# Shaping a minibinder for a wheat repeat protein

The starting design is a 72-residue, three-helix minibinder. Its target is the pentacotripeptide-repeat region of a PRORP domain-containing protein from Triticum aestivum.

Target: MKAALDVLQLMKKNGVNPNVQIFNVVIHGFCCDSKVHQAMAFLTQMVGAGLSPNTVTFNPLISGHCSMGEIKIAIQLLGLMEDYGVLPDRQTYAIFIDAHCEAD

Starting design: MSEELRARKKKFRANFPNAEAEEFEKLHRLGSRAIEMMDKSDRSEEEKKDFREFIEDLNIILKELIKELKAQ

The binder's second helix lies across target Ile75, Glu82 and Tyr93, and its third covers target Arg90, Tyr93 and Ile97. Its first helix and the following loop reach target Ile71, Phe96 and Asp98.

All structures and binding effects here are computed predictions, not measurements. Each mutant carries replacements in the binder and is compared with the baseline, the best design so far.

## Mutant 1

Q: Is p.Ala34Leu + p.Phe54Trp a stronger binder, a weaker one, or unchanged?

A: Far weaker, by prediction. Binder Ala34 and Phe54 both originally rest against target Tyr93, and the mutant cannot be placed reliably. Two larger side chains may overcrowd that area.

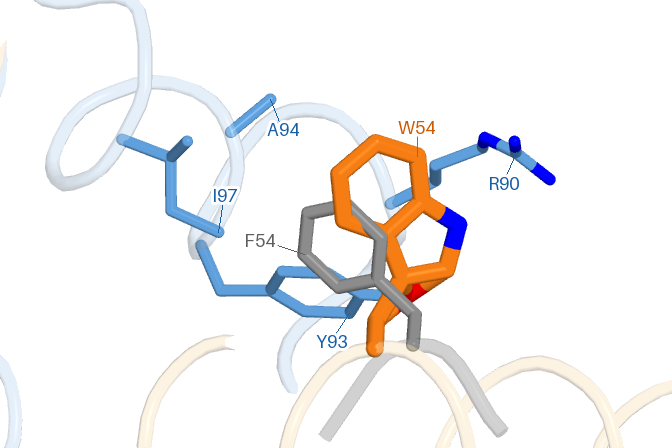
Close-up of p.Phe54Trp (old side chain gray, new orange) with target Arg90, Tyr93, Ala94 and Ile97 (blue). In every panel, a dashed line is a polar contact in that particular model; the text goes by what most predictions agree on, which may be fewer bonds.

## Mutant 2

Q: Which way does binding move with p.Phe16Gly + p.Phe54Leu?

A: Sharply downward in the model, which finds no dependable placement. Glycine removes the ring that lay against target Cys66, Gly69, Ile71 and Phe96, while leucine offers less surface near target Tyr93. Lost packing is a plausible cause.

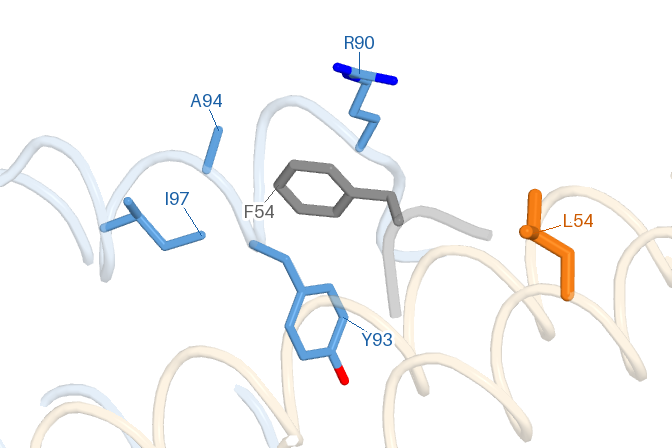
p.Phe54Leu, laid onto the earlier design's pose, with target Arg90, Tyr93, Ala94 and Ile97.

## Mutant 3

Q: If built, would p.Lys11Arg + p.Phe16Leu beat the baseline?

A: Probably not; it is predicted to fall short. Binder Arg11 keeps the salt bridge to target Asp98. Leu16 reaches target Ile71 and Phe96 but misses Cys66 and Gly69, suggesting that it underfills this patch.

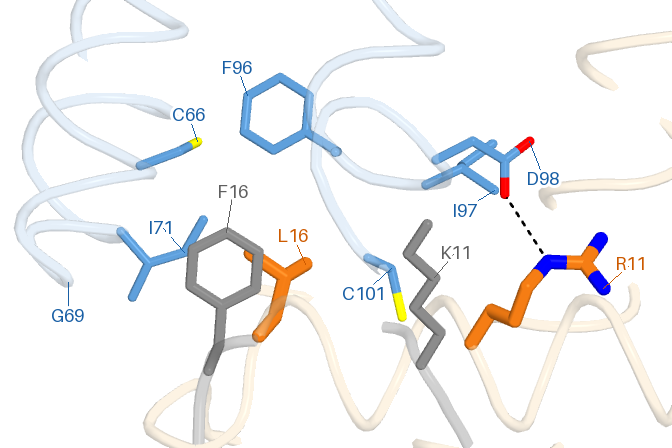
p.Lys11Arg + p.Phe16Leu with target Cys66, Gly69, Ile71, Phe96 and Asp98.

## Mutant 4

Q: Does p.Phe16Tyr + p.Glu23Asp bind more tightly than the baseline?

A: Yes, it is predicted to. Binder Tyr16 still meets target Cys66, Gly69 and Ile71, and adds a hydrogen bond to the target Phe96 backbone. The shorter Asp23 leaves target Ile75 and forms a salt bridge with target Lys72, as does binder Glu20. Either replacement could drive the gain, and both enter the baseline.

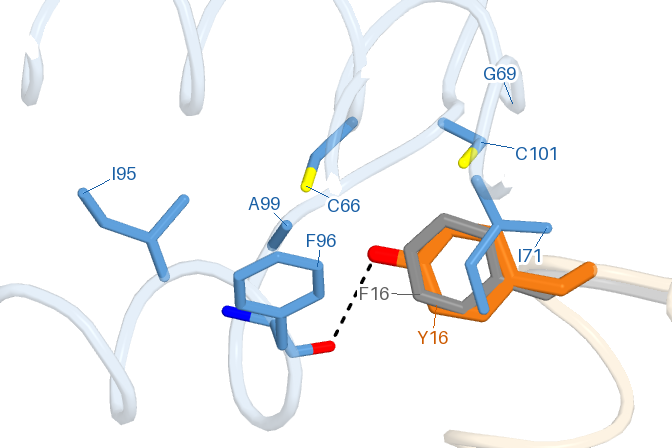
p.Phe16Tyr with target Cys66, Gly69, Ile71 and Phe96.

## Mutant 5

Q: Can I order p.Asp23Leu + p.Leu58Glu without worrying about losing binding?

A: No, predicted binding drops steeply, and no trustworthy pose emerges. Leucine cannot make binder Asp23's salt bridge to target Lys72. Glutamate puts a charge where binder Leu58 met the nonpolar target Ile97, which is probably also costly.

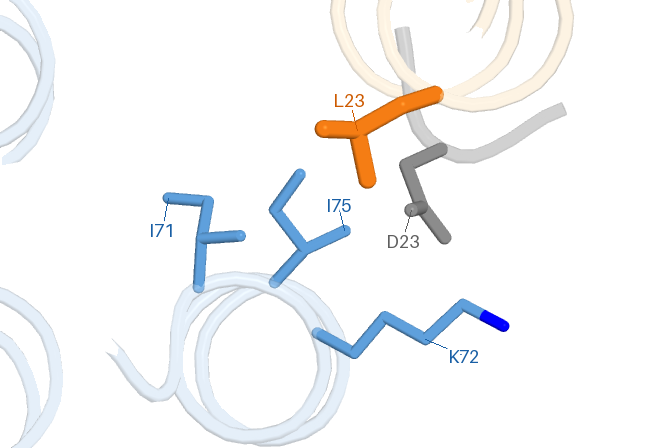
p.Asp23Leu with target Ile71, Lys72 and Ile75.

## Mutant 6

Q: Where does p.Tyr16Met + p.Phe51Thr belong: stronger, weaker, or no change?

A: Weaker, as modelled. Binder Met16 touches target Ile71 and Phe96 but lacks tyrosine's hydrogen bond. Where Phe51 covered target Pro88, Asp89, Arg90 and Tyr93, Thr51 only grazes Asp89 and Arg90. Losing either ring may matter.

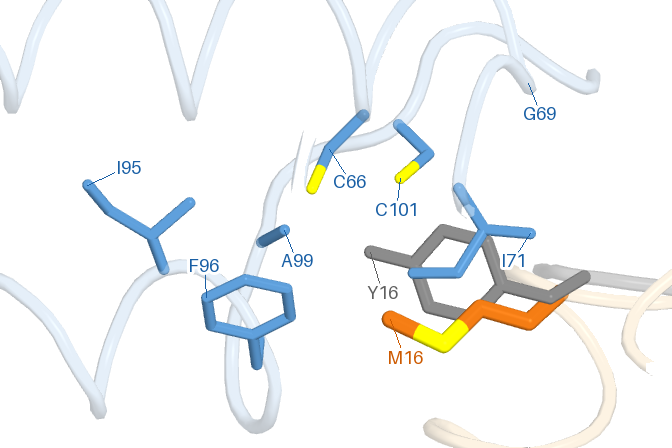
p.Tyr16Met with target Cys66, Gly69, Ile71 and Phe96.

## Mutant 7

Q: In which direction, if any, does p.Glu20Leu + p.Phe51Leu shift binding?

A: Downward, by prediction. Binder Leu20 forfeits the salt bridge to target Lys72 and finds no lasting partner. Leu51 keeps target Asp89 and Tyr93 but loses Pro88 and Arg90. The two effects cannot be separated here.

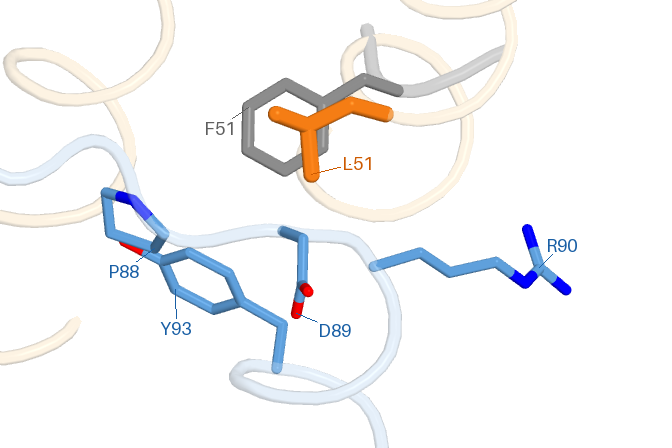
p.Phe51Leu with target Pro88, Asp89, Arg90 and Tyr93.

## Mutant 8

Q: Would p.Tyr16Lys + p.Phe51Tyr, once made, outdo the baseline?

A: Probably not; computed binding falls far short. Binder Lys16 holds none of tyrosine's contacts, perhaps because a charge suits the nonpolar patch around target Ile71 poorly. Tyr51 hydrogen-bonds to the target Pro88 backbone, and the whole binder shifts.

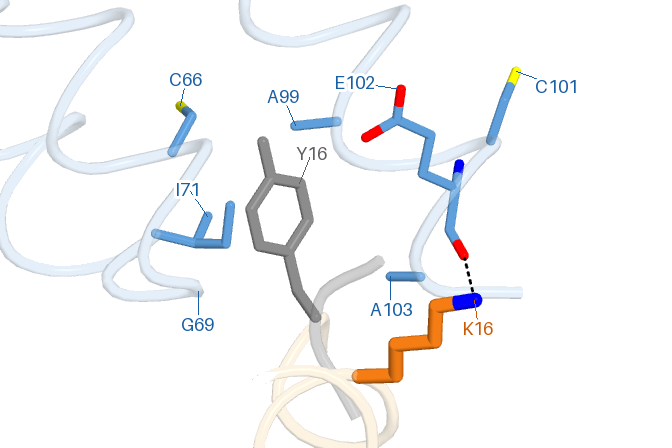
p.Tyr16Lys with target Cys66, Gly69, Ile71 and Ala99.

## Mutant 9

Q: Does p.Ala34Val + p.Leu58Val hold the target more tightly than the baseline?

A: No, less tightly in the model. Binder Val58 still meets target Ile97, and Val34 touches target Pro88 as well as Tyr93. However, binder Leu30 loses its backbone hydrogen bond to target Tyr93, and binder Arg33 its salt bridge to target Asp83. Added bulk may be nudging the second helix away.

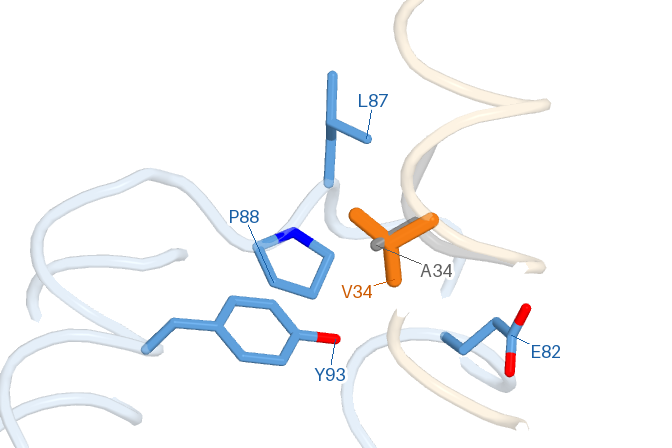
p.Ala34Val with target Glu82, Leu87, Pro88 and Tyr93.

## Mutant 10

Q: Is p.Glu20Asp + p.Ala34Leu safe to order, as far as binding goes?

A: No, a large drop is expected. Binder Asp20 preserves the salt bridge to target Lys72. Leu34 reaches target Pro88, but binder Leu30 and Arg33 lose the same bonds as with valine, again suggesting little room at position 34.

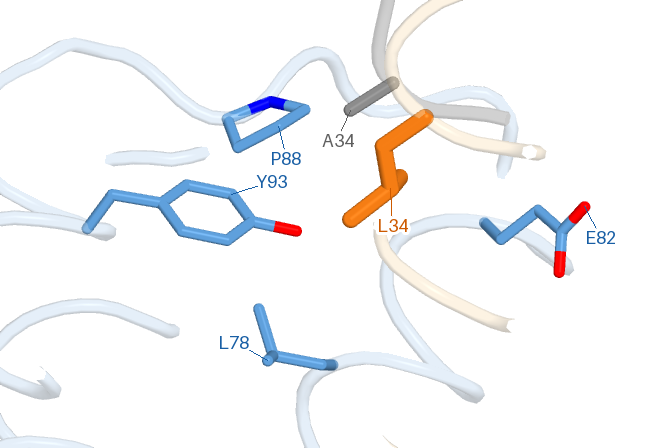
p.Ala34Leu with target Leu78, Glu82, Pro88 and Tyr93.

## Mutant 11

Q: Does p.Phe12Leu + p.Phe51Tyr count as stronger, weaker, or unchanged?

A: About unchanged, by prediction, so the baseline stays. Binder Leu12 only brushes target Phe96 and Ile97, where phenylalanine packed. Tyr51 trades the old contacts for target Leu87 and a hydrogen bond to the Pro88 backbone. Gains and losses may cancel.

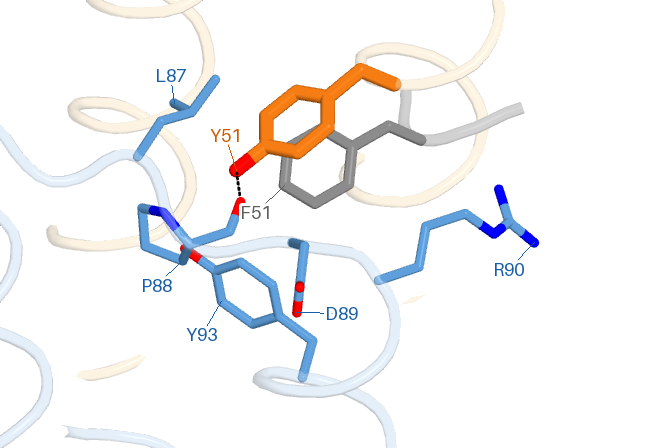
p.Phe51Tyr with target Leu87, Pro88, Asp89, Arg90 and Tyr93.

## Mutant 12

Q: Which way does p.Lys26Arg + p.Met37Ala take binding?

A: Neither way appreciably, as computed, and the baseline stands. Binder Arg26 rests on target Ile75 as lysine did. Ala37 gives up target Glu82, Gly85 and Pro88 and scarcely reaches Leu87. The contacts do not explain why this costs so little.

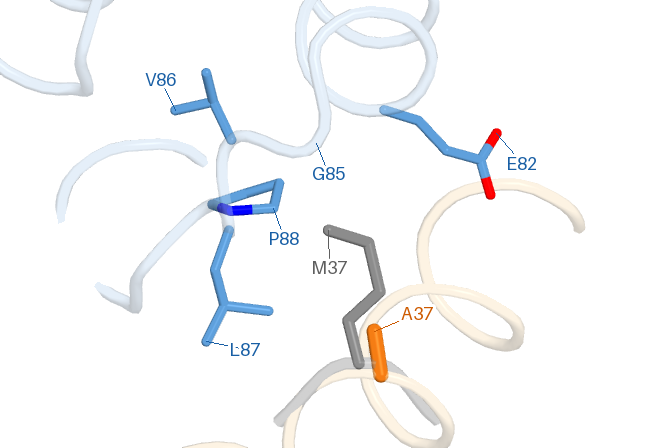
p.Met37Ala with target Glu82, Gly85, Leu87 and Pro88.

## Mutant 13

Q: Assuming p.Phe12Met + p.Ala34Ser were built, would it beat the baseline?

A: Most likely yes, the model predicts. Binder Met12 keeps target Ile97 while releasing Phe96. Ser34 stays against target Tyr93 and adds hydrogen bonds to it and to target Glu82. A small hydroxyl-bearing side chain plausibly suits this tight spot, though its share of the gain is not isolated. Both replacements join the baseline.

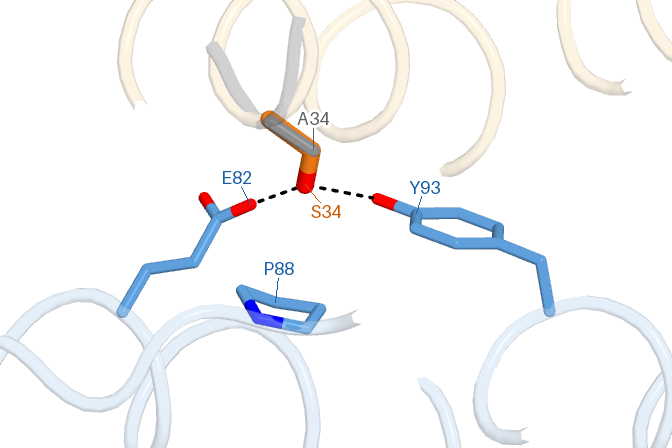
p.Ala34Ser with target Glu82, Pro88 and Tyr93.

## Mutant 14

Q: Is p.Gly31Lys + p.Phe51Val a tighter binder than the baseline?

A: No, it is predicted to be much looser. Binder Lys31 lies against target Tyr93, to which glycine made a backbone hydrogen bond. Val51 retains target Tyr93 but loses Asp89 and Arg90. One site may be overfilled and the other underfilled.

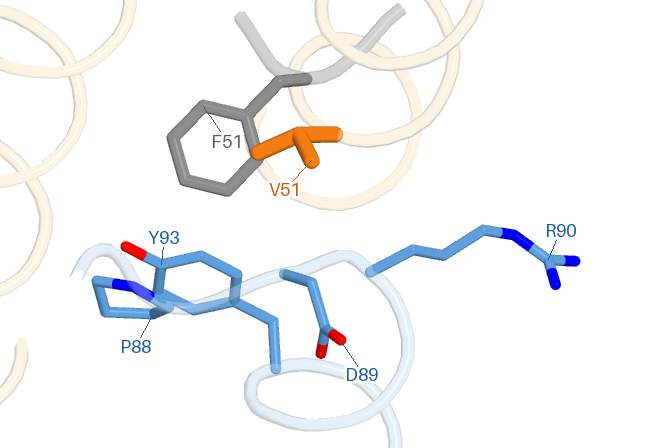
p.Phe51Val with target Pro88, Asp89, Arg90 and Tyr93.

## Mutant 15

Q: Can I order p.Leu27Asn + p.Phe54Leu and expect to keep binding?

A: No, modelled binding falls sharply. Binder Asn27 touches target Ile75 instead of Tyr93 and Phe96, while Leu54 loses target Ala94. The salt bridge from binder Asp50 to target Arg90 also disappears. Thinner hydrophobic packing is a likely contributor.

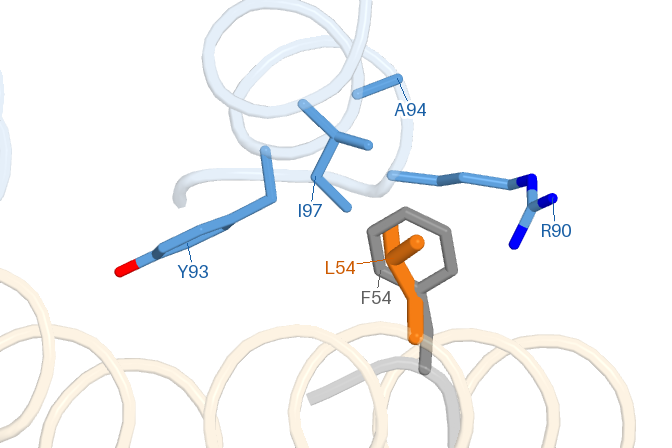
p.Phe54Leu with target Arg90, Tyr93, Ala94 and Ile97.

## Mutant 16

Q: Stronger, weaker, or no change: which fits p.Ala19Trp + p.Ser34Asn?

A: Weaker, by prediction. Binder Asn34 hydrogen-bonds to target Tyr93 but lacks serine's bonds to target Glu82. Trp19 covers target Ile71 and Phe96, where alanine only skimmed Ile71. It may displace binder Tyr16, which loses its hydrogen bond to target Phe96.

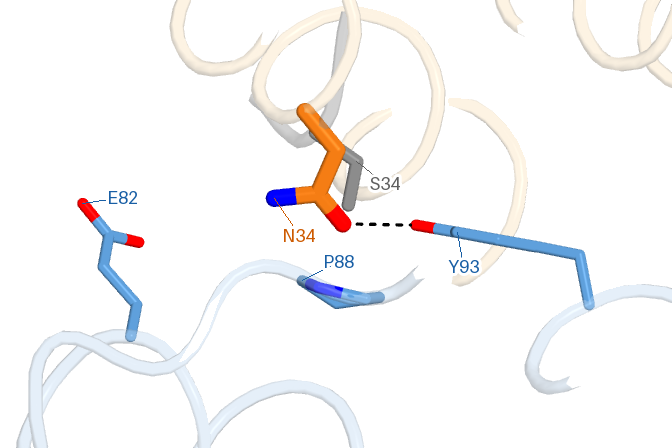
p.Ser34Asn with target Glu82, Pro88 and Tyr93.

## Mutant 17

Q: In what direction does binding go with p.Met12Thr + p.Met38Leu?

A: Downward, as computed. Binder Leu38 maintains contact with target Leu87, but Thr12 hardly reaches target Ile97, and binder Lys11 stops packing against target Asp98. Threonine may be too short or polar to seat the first helix.

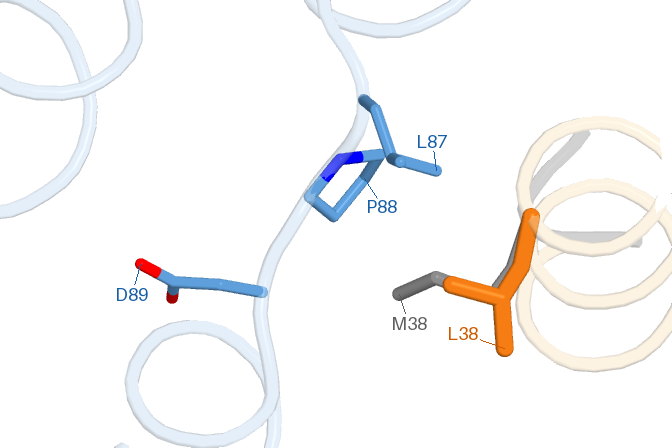
p.Met38Leu with target Leu87, Pro88 and Asp89.

## Mutant 18

Q: If made, would p.Leu30Phe + p.Met38Ala bind better than the baseline?

A: Probably not; they are predicted to be about even, so the baseline holds. Binder Phe30 adds target Ile75 to leucine's contacts, and binder Arg43 gains hydrogen bonds to the target Leu87 and Pro88 backbones. These may offset Ala38's faint contact with target Leu87 and binder Ser34's lost bonds to target Glu82.

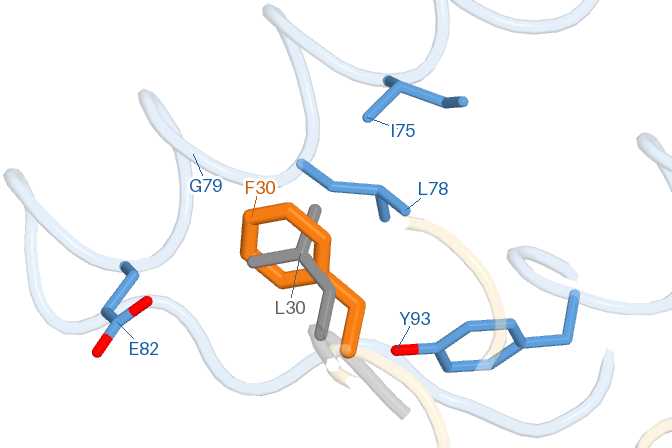
p.Leu30Phe with target Ile75, Leu78, Gly79, Glu82 and Tyr93.

## Mutant 19

Q: Does p.Phe51Leu + p.Phe54Ile bind more tightly than the baseline?

A: No, about as tightly in the model, and neither replacement is kept. Binder Leu51 loses target Arg90 but retains Asp89 and Tyr93, while Ile54 meets the same target residues as phenylalanine. Aromatic rings therefore seem optional at these positions.

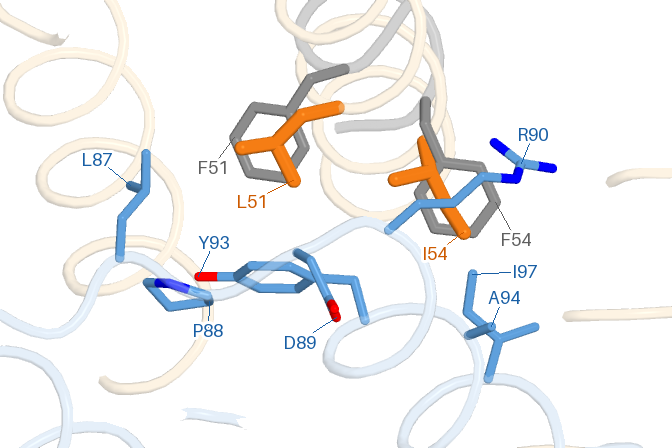
p.Phe51Leu + p.Phe54Ile with target Asp89, Arg90, Tyr93, Ala94 and Ile97.

## The best design

Mutant 13 is the best overall and is predicted to bind far better than the starting design. It carries p.Phe12Met + p.Phe16Tyr + p.Glu23Asp + p.Ala34Ser.

Final design: MSEELRARKKKMRANYPNAEAEDFEKLHRLGSRSIEMMDKSDRSEEEKKDFREFIEDLNIILKELIKELKAQ

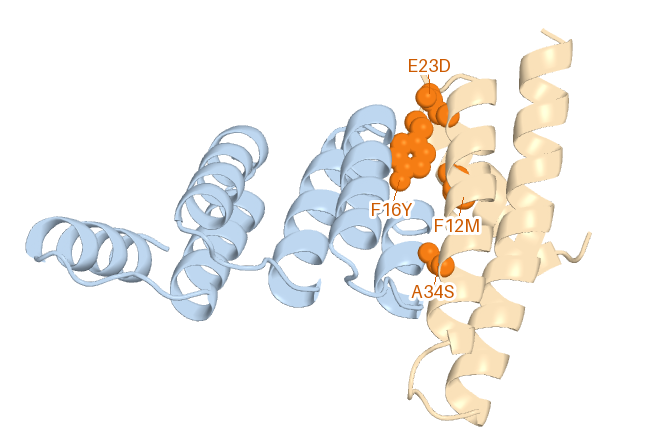
The final complex, with the target pale blue, the binder pale orange, and side chains that differ from the start as orange spheres.

## What this target wants from a binder

Replacements always come in pairs here, so preferences at single positions are inferences.

Around target Tyr93, Phe96 and Ile97, the predictions favor sizeable hydrophobic side chains at binder positions 12, 27, 51, 54 and 58. Leucine or tyrosine can serve at 51 and isoleucine at 54, whereas the mutants with leucine or tryptophan at 54 fare far worse. Right beside target Tyr93, small residues are favored: glycine at binder position 31, and serine at 34, where it can also reach target Glu82.

By target Ile71, the predictions favor an aromatic ring at binder position 16, with tyrosine adding a bond to the target backbone. They also favor acidic residues at binder positions 20 and 23, facing target Lys72. Binder positions 26, 30, 37 and 38 look more forgiving.

The predictions argue against bulk at binder positions 31 and 34, nonaromatic residues at 16, small or strongly polar side chains at the hydrophobic positions, and removing the acids that pair with target Lys72.